The target was a terminase.

Target sequence: MARPKGQSTIKNRIVKSMKEMGTYSKHYDDIIEIYSGLLYDYQNAREEFLANGSQFTEEHETGRGTIVERKTPLVQSMENLRKDIVTYSDRLGLNPKAVGIEPPKPKDAGGLEGMIANLL

Starting binder sequence: SEKEEIFKKMLDILEDLEKKLIFLFDYFFKSDFPISSSDIEFILRFDDIIDKLSYKVSKAYNKLKKQ

Co-folded model of the target and the binder:
């Protein structure tokens, strides 16, 4: 089943970044597909979380019959996705530390630091 | 109660932060600058902190509401 259009956009962005860093090769294609899917799923999970009223807790009846509050399945999914994204990020060589080489300088000044400055 | 209202205000602030983080993440992926794992990991770490705090405050607020 083909992924929705938004995942393809994320995938193409990752490939472009890897090519600009000089780290792209086709042996990464399967990992790139997994990583882009994880990022797409995380974006969708965050959007669904807001649409459903940002519910962090739900009531759960334990095997002992007591009622406790626990993380909602969506909150747990977002937490799991964050862990997986970091794991695959290291495998893709998008982290200079993971590849053990000096990264190329970014081509523009509009990275995360630039985005944060524009939001302030 | 006063305490209940304070926790409700905290949750409102945290929800606003969640909305801004979603906007930041979406904007990051639509931009033309290179994606780096350190940028993604920074955003994810911020998300993780906010979610964990929001979970704890939500539990405390719900407990106060039941009193």
């Amino acid at each position: 089943m083909a992924r929705p259009k938004g995942q393809s956009t994320i995938k193409n962005r990752i490939v472009k970044s890897m090519k600009e860093m000089g780290t792209y090769s086709k042996h990464y294609d399967d990992i790139i597909e997994i990583y882009s899917g994880l990022l797409y799923d995380y974006q969708n999970a965050r959007e669904e979380f807001l649409a459903n009223g940002s519910q962090f807790t739900e009531e759960h009846e334990t095997g002992r019959g007591t009622i406790v509050e626990r993380k909602t399945p969506l909150v747990q999914s977002m937490e799991n996705l964050r862990k997986d994204i970091v794991t695959y990020s290291d495998r893709l060589g998008l982290n200079p530390k993971a590849v053990g080489i000096e990264p190329p300088k970014p081509k523009d000044a509009g990275g995360l630091e630039g985005m944060i400055a524009n939001l302030l | 109660s006063e305490k209940e209202e304070i926790f409700k205000k905290m949750l409102d602030i945290l929800e606003d932060l969640e909305k801004k983080l979603i906007f930041l993440f979406d904007y990051f992926f639509k931009s033309d600058f290179p994606i780096s794992s350190s940028d993604i990991e920074f955003i994810l770490r911020f998300d993780d902190i906010i979610d964990k705090l929001s979970y704890k405050v939500s539990k405390a607020y719900n407990k106060l509401k039941k009193q």

All structures and binding effects described here were predicted by computation, and none was measured.

The first design combined F23->M and F28->K in the binder's first helix with D48->Y in its second. F23 had no lasting target contact, F28 grazed target R13, and D48 formed a salt bridge with target R82. The design ranked worse than the starting baseline. It adopted a different pose in which none of the new residues held a contact. Losing the charge pair may have contributed, though the substitutions were not tested separately.

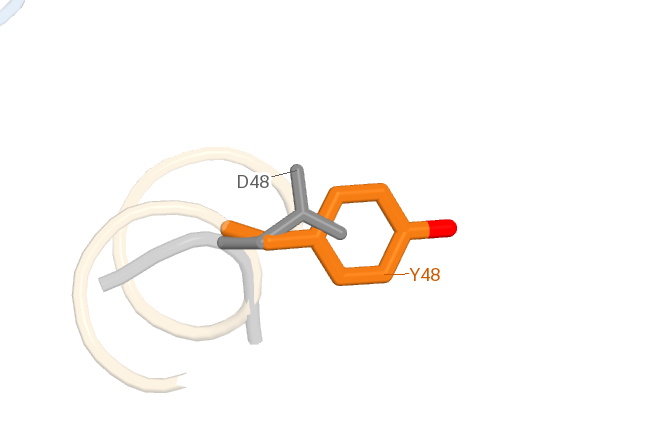
D48->Y is shown with the old binder laid onto the new pose, the old side chain gray and the new one orange; target residues, blue in close-ups, are too distant to be drawn. The close-ups each come from a single predicted structure, whose polar contacts are dashed; the text follows the consensus of the predictions, so the two can differ.

The next design made D51->E, K52->L and K66->P in the second helix. D51 bridged target R46 and R82 and lay against F56, K52 made no regular contact, and K66 paired with target E59. This design came out far behind in the prediction. The pose changed, leaving E51 paired with target K83 near the like-charged E79, and L52 and P66 without partners. The longer acid may have fitted the arginines poorly, and proline both removes a charge and tends to disrupt helices.

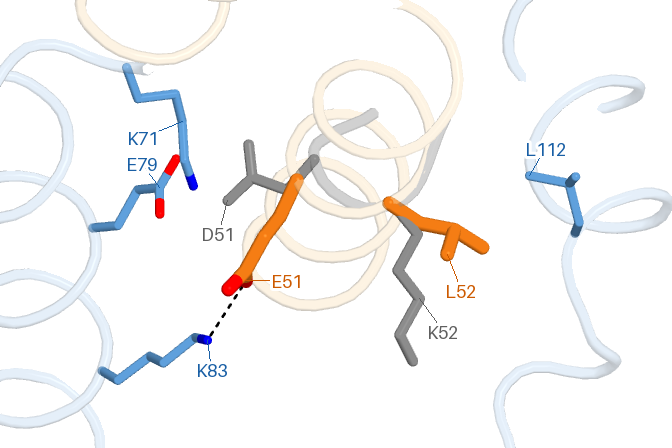
D51->E and K52->L are shown with target K71, E79, K83 and L112, the old binder laid onto the new pose.

S54->M, Y55->W and K66->H also altered the second helix. Binder S54 rested on target F56, Y55 lay across target F56, T57, R70 and K71, and K66 paired with target E59. The design underperformed badly in silico. M54 and W55 kept the same neighbors, but H66 lost the salt bridge, and binder S37 and N62 lost hydrogen bonds to target L94 and T57. The extra bulk or the missing charge could have been responsible.

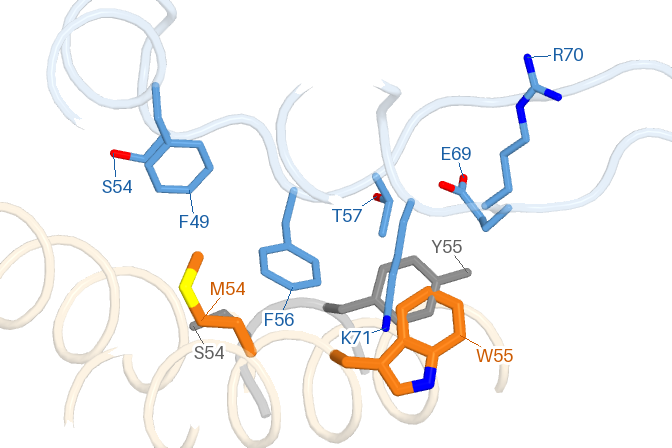
Y55->W and S54->M are shown with target residues including F56, T57, R70 and K71.

I22->L changed a first-helix residue that sat against target R46 and L50. It was predicted to strengthen binding and became the baseline. L22 lay against target R46 and E47. Leucine branches farther from the backbone than isoleucine and favors helices more, so it may have settled more easily on the nonpolar stems of these charged side chains.

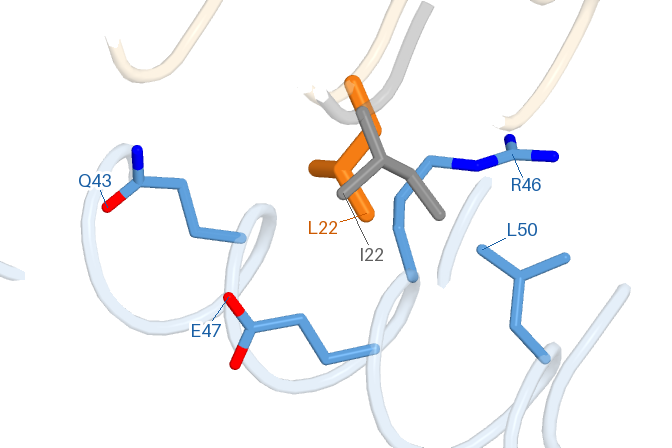
I22->L is shown with target Q43, R46, E47 and L50.

Another design joined F29->A in the first helix, S31->A in the connecting loop and D48->E in the second helix. F29 contacted target I10 and L39, S31 shared a backbone hydrogen bond with target R13, and D48 paired with target R82. The predicted effect was strongly negative. No reliable binding arrangement emerged, so new contacts could not be assigned. Removing a ring from a hydrophobic patch was one plausible cause.

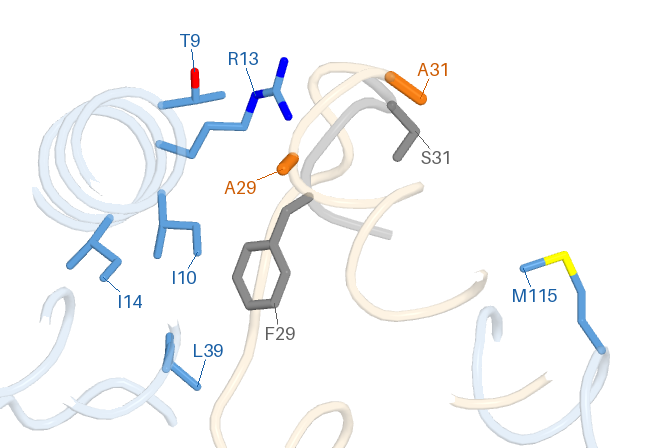
F29->A and S31->A are shown with target residues including I10, R13 and L39.

Y27->E replaced a first-helix tyrosine that leaned on target M115. The design ranked about level with the baseline and was not kept. E27 made no persistent contact, which suggested that the M115 contact was dispensable, or was offset by new packing of binder E15 and I40.

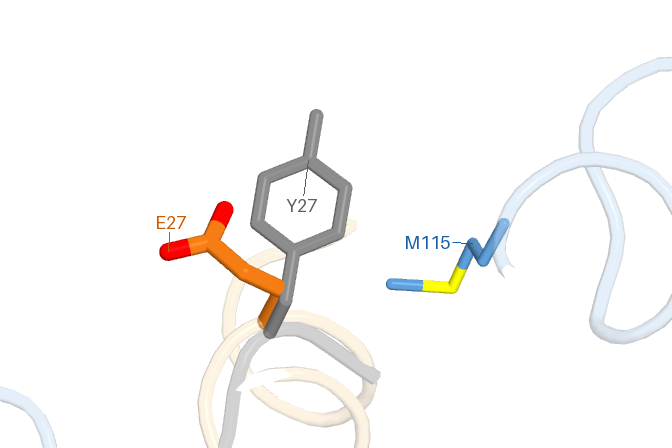
Y27->E is shown with target M115.

F42->S and D48->G both shortened second-helix side chains. F42 only brushed target L112, whereas D48 formed the salt bridge to target R82. The design came out behind in the prediction. S42 had no partner, and G48 scarcely reached R82. The lost charge pair and glycine's poor helix propensity were likely costs, although a contribution from F42->S could not be excluded.

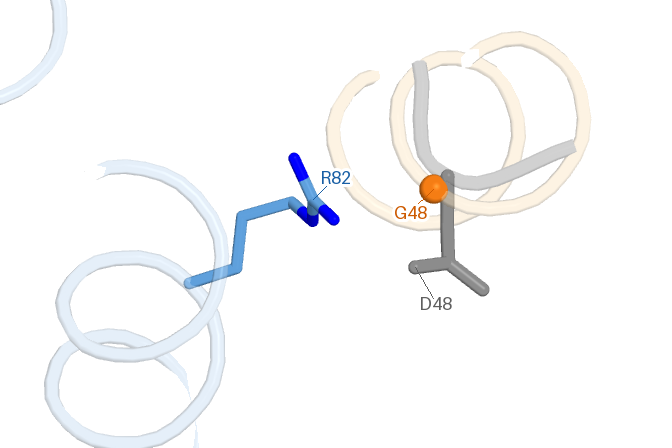
D48->G is shown with target R82.

The following design carried P34->W in the loop, with E41->W and Y55->T in the second helix. P34 skimmed target R13, S17 and E20, E41 touched target V86 near the like-charged D90, and Y55 covered target F56, T57, R70 and K71. It ranked far worse. The complex could not be modelled with confidence. The tryptophans may have crowded the interface, or threonine may have been too small to replace the ring at 55.

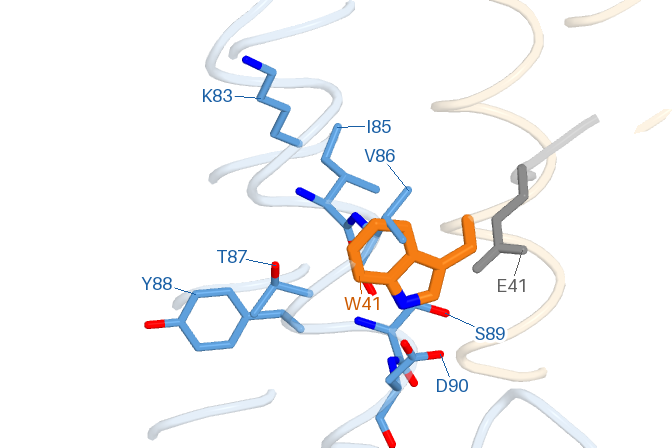
E41->W is shown with target residues including I85, V86, S89 and D90, the variant laid onto the earlier design's pose.

E15->I altered a first-helix residue in slight contact with target L50 and S54. The substitution was predicted to weaken binding. I15 only grazed target S54 and F56, and the pose shifted, with binder E18 trading its salt bridge to target R46 for one to R82. A hydrophobic residue at this edge apparently gained too little to offset the rearrangement.

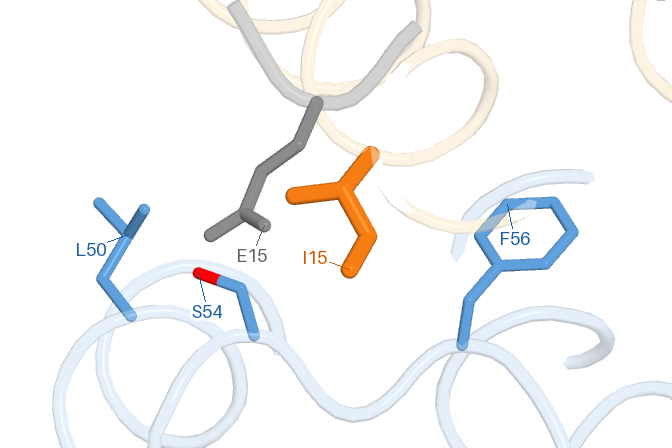
E15->I is shown with target L50, S54 and F56.

Y27->I in the first helix was paired with I40->M in the second. Y27 rested on target M115, and I40 lightly touched target Y35 and I85. The predicted effect was large and negative. I27 lost its contact, while M40 kept the same faint ones. Since Y27->E had shed M115 harmlessly, the contacts did not explain the drop.

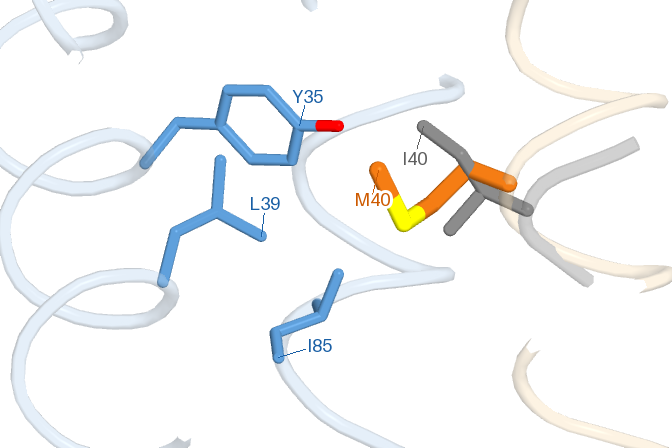
I40->M is shown with target Y35, L39 and I85.

Next came E15->H in the first helix and L44->I in the second. E15 lay at the fringe of target L50 and S54, while L44 nestled against target Y42, R82 and I85. The prediction showed little change, and the baseline stayed. H15 hydrogen-bonded to target S54 and I44 retained leucine's neighbors, suggesting that this patch tolerated either isomer.

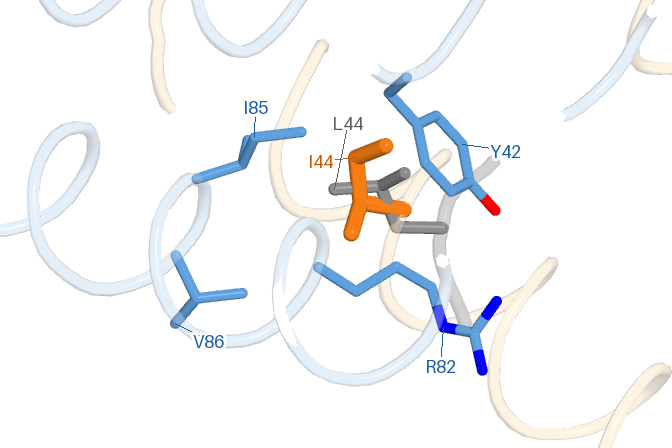
L44->I is shown with target Y42, R82, I85 and V86.

A further design combined F25->Y in the first helix, F33->V in the loop and E41->M in the second helix. F25 lay against target L39, Y42 and Q43, F33 shared a backbone hydrogen bond with target R13, and E41 touched target V86 close to D90. It outperformed the baseline in silico and replaced it. Y25 added a hydrogen bond to the backbone of target L39, V33 preserved the R13 bond, and M41 kept V86 without placing a negative charge near D90. Binder S37 also gained a hydrogen bond to target N95. Both the added hydroxyl and the relieved repulsion could have helped, but neither was isolated.

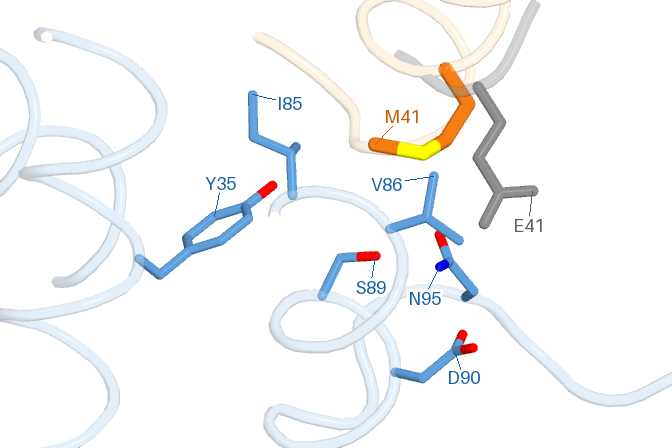
E41->M is shown with target residues including V86, S89, D90 and N95.

D32->Y changed a loop residue that just reached target R13. The design ranked worse. Y32 found no stable partner, and binder E18 lost contact with target F49. Aspartate may have offered a loose attraction to the arginine or supported the loop's shape.

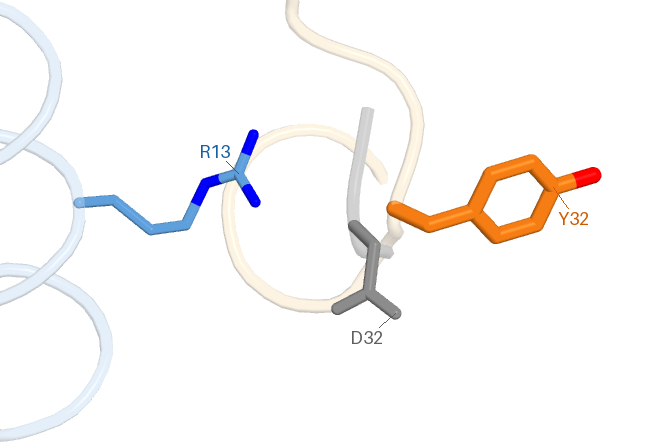
D32->Y is shown with target R13.

D26->E in the first helix was tried with D32->M in the loop. D26 hydrogen-bonded to target Q43 near the like-charged E47, and D32 grazed target R13. This design fell far behind in the prediction. It yielded no dependable pose. A longer acid might have upset the Q43 bond or approached E47, adding to any cost of losing D32.

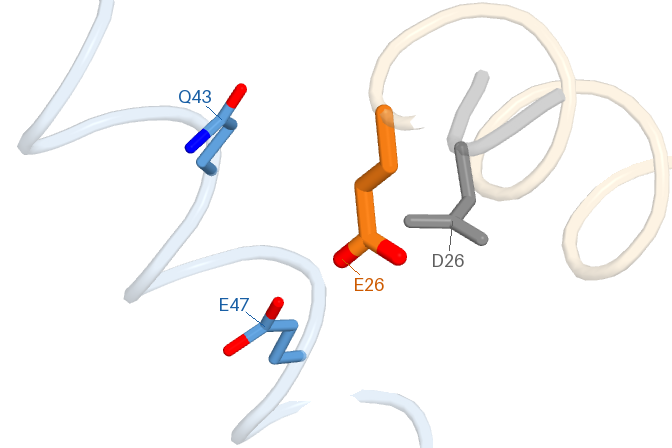
D26->E is shown with target Q43 and E47.

Y55->F removed the hydroxyl from the second-helix ring lying on target F56, T57, R70 and K71. The predicted effect was essentially neutral, and the baseline was retained. F55 kept all these neighbors, implying that the ring mattered more than its hydroxyl.

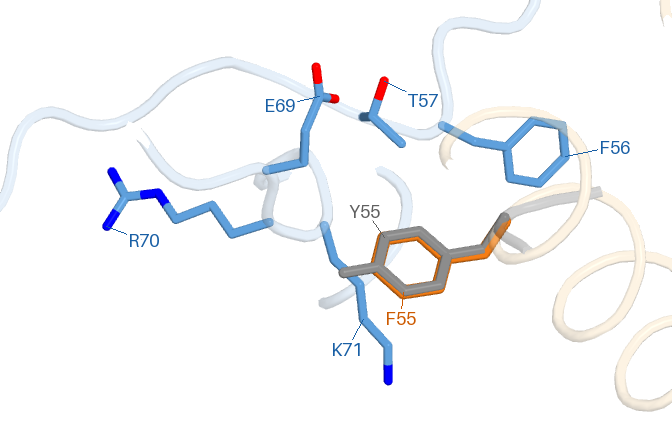
Y55->F is shown with target F56, T57, E69, R70 and K71.

F28->E at the end of the first helix accompanied I35->T in the loop. F28 shared a backbone hydrogen bond with target R13, and I35 rested against the same arginine. The design came out ahead in the prediction, and both substitutions entered the baseline. E28 kept the backbone bond, while T35 hydrogen-bonded to target R13, touched I14 and made a backbone hydrogen bond with S17. Threonine's hydroxyl and a nearby negative charge plausibly suited the arginine, though their shares were unknown.

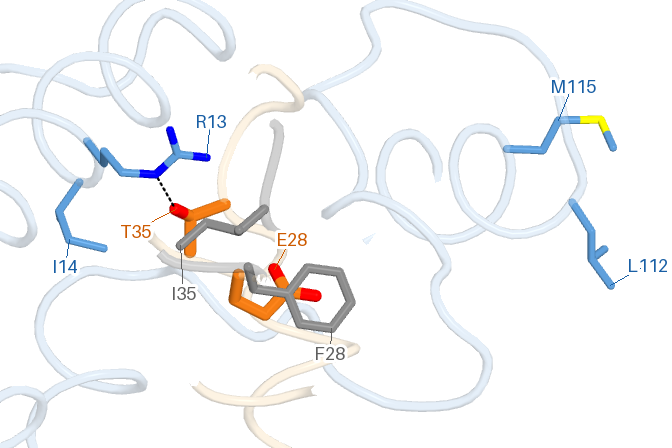
I35->T and F28->E are shown with target R13, I14, L112 and M115.

E15->Q and Y25->W in the first helix were combined with P34->I in the loop. E15 skirted target L50 and S54, Y25 bonded to the target L39 backbone while touching Y42 and Q43, and P34 brushed target R13 and E20. The design underperformed in silico. Q15 and W25 hydrogen-bonded to target S54 and Q43 respectively, and I34 still grazed R13. However, the L39 bond disappeared, as did the backbone bonds between R13 and binder E28 and V33, perhaps because proline had helped shape the loop.

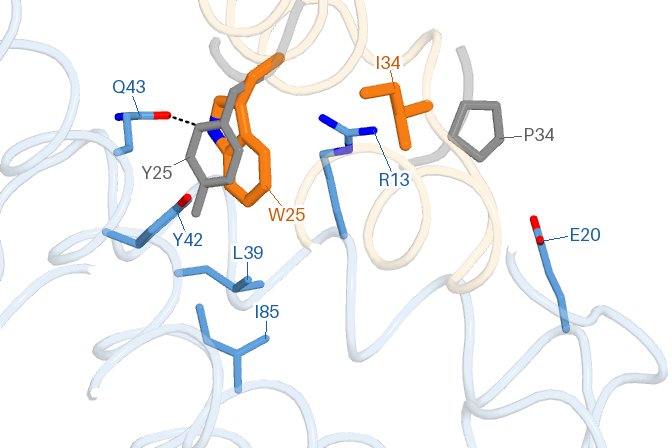
Y25->W and P34->I are shown with target residues including R13, L39, Y42 and Q43.

E15->K and E28->D in the first helix were joined by S37->E at the start of the second. E15 lightly touched target L50 and S54, E28 shared a backbone bond with target R13, and S37 hydrogen-bonded to target S89 and N95 beside L94. The combination was predicted to weaken binding. K15 remained peripheral, D28 kept its bond, and E37 bonded to target Y35 and S89 but not N95. Binder V33 and T35 lost hydrogen bonds to R13, possibly because the larger residue at 37 displaced the loop.

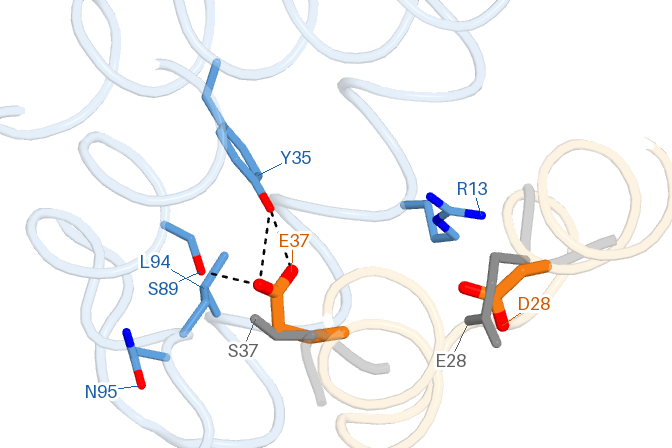
S37->E and E28->D are shown with target R13, Y35, S89, L94 and N95.

The best design carried I22->L, F25->Y, F28->E, F33->V, I35->T and E41->M. It ranked far better than the starting binder, and its interface was predicted with confidence.

Final binder sequence: SEKEEIFKKMLDILEDLEKKLLFLYDYEFKSDVPTSSSDIMFILRFDDIIDKLSYKVSKAYNKLKKQ

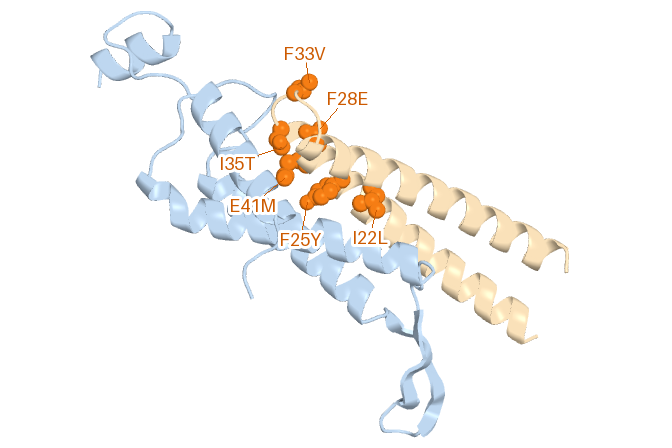
The final complex is shown with the target pale blue, the binder pale orange and the side chains that differ from the start as orange spheres.

Overall, the predictions favored a binder with leucine at 22 against target R46, E47 and L50, tyrosine at 25 reaching the target L39 backbone, and phenylalanine at 29 on target I10 and L39. Around target R13, they favored backbone hydrogen bonds from binder residues 28 to 33 and a small hydroxyl side chain at 35. In the second helix, the preferred designs had serine at 37 beside target S89 and N95, methionine at 41 on V86, a branched aliphatic residue at 44, and tyrosine or phenylalanine at 55. Binder E18, D48 and D51 met target R46 and R82, D26 bonded to target Q43, and K66 paired with target E59.

The predictions argued against a hydrophobic residue at 15 or 32, where single substitutions ranked worse. They also disfavored designs that replaced D48, D51, K66 or P34, or introduced tryptophan at the interface, although those changes were only tested in combination.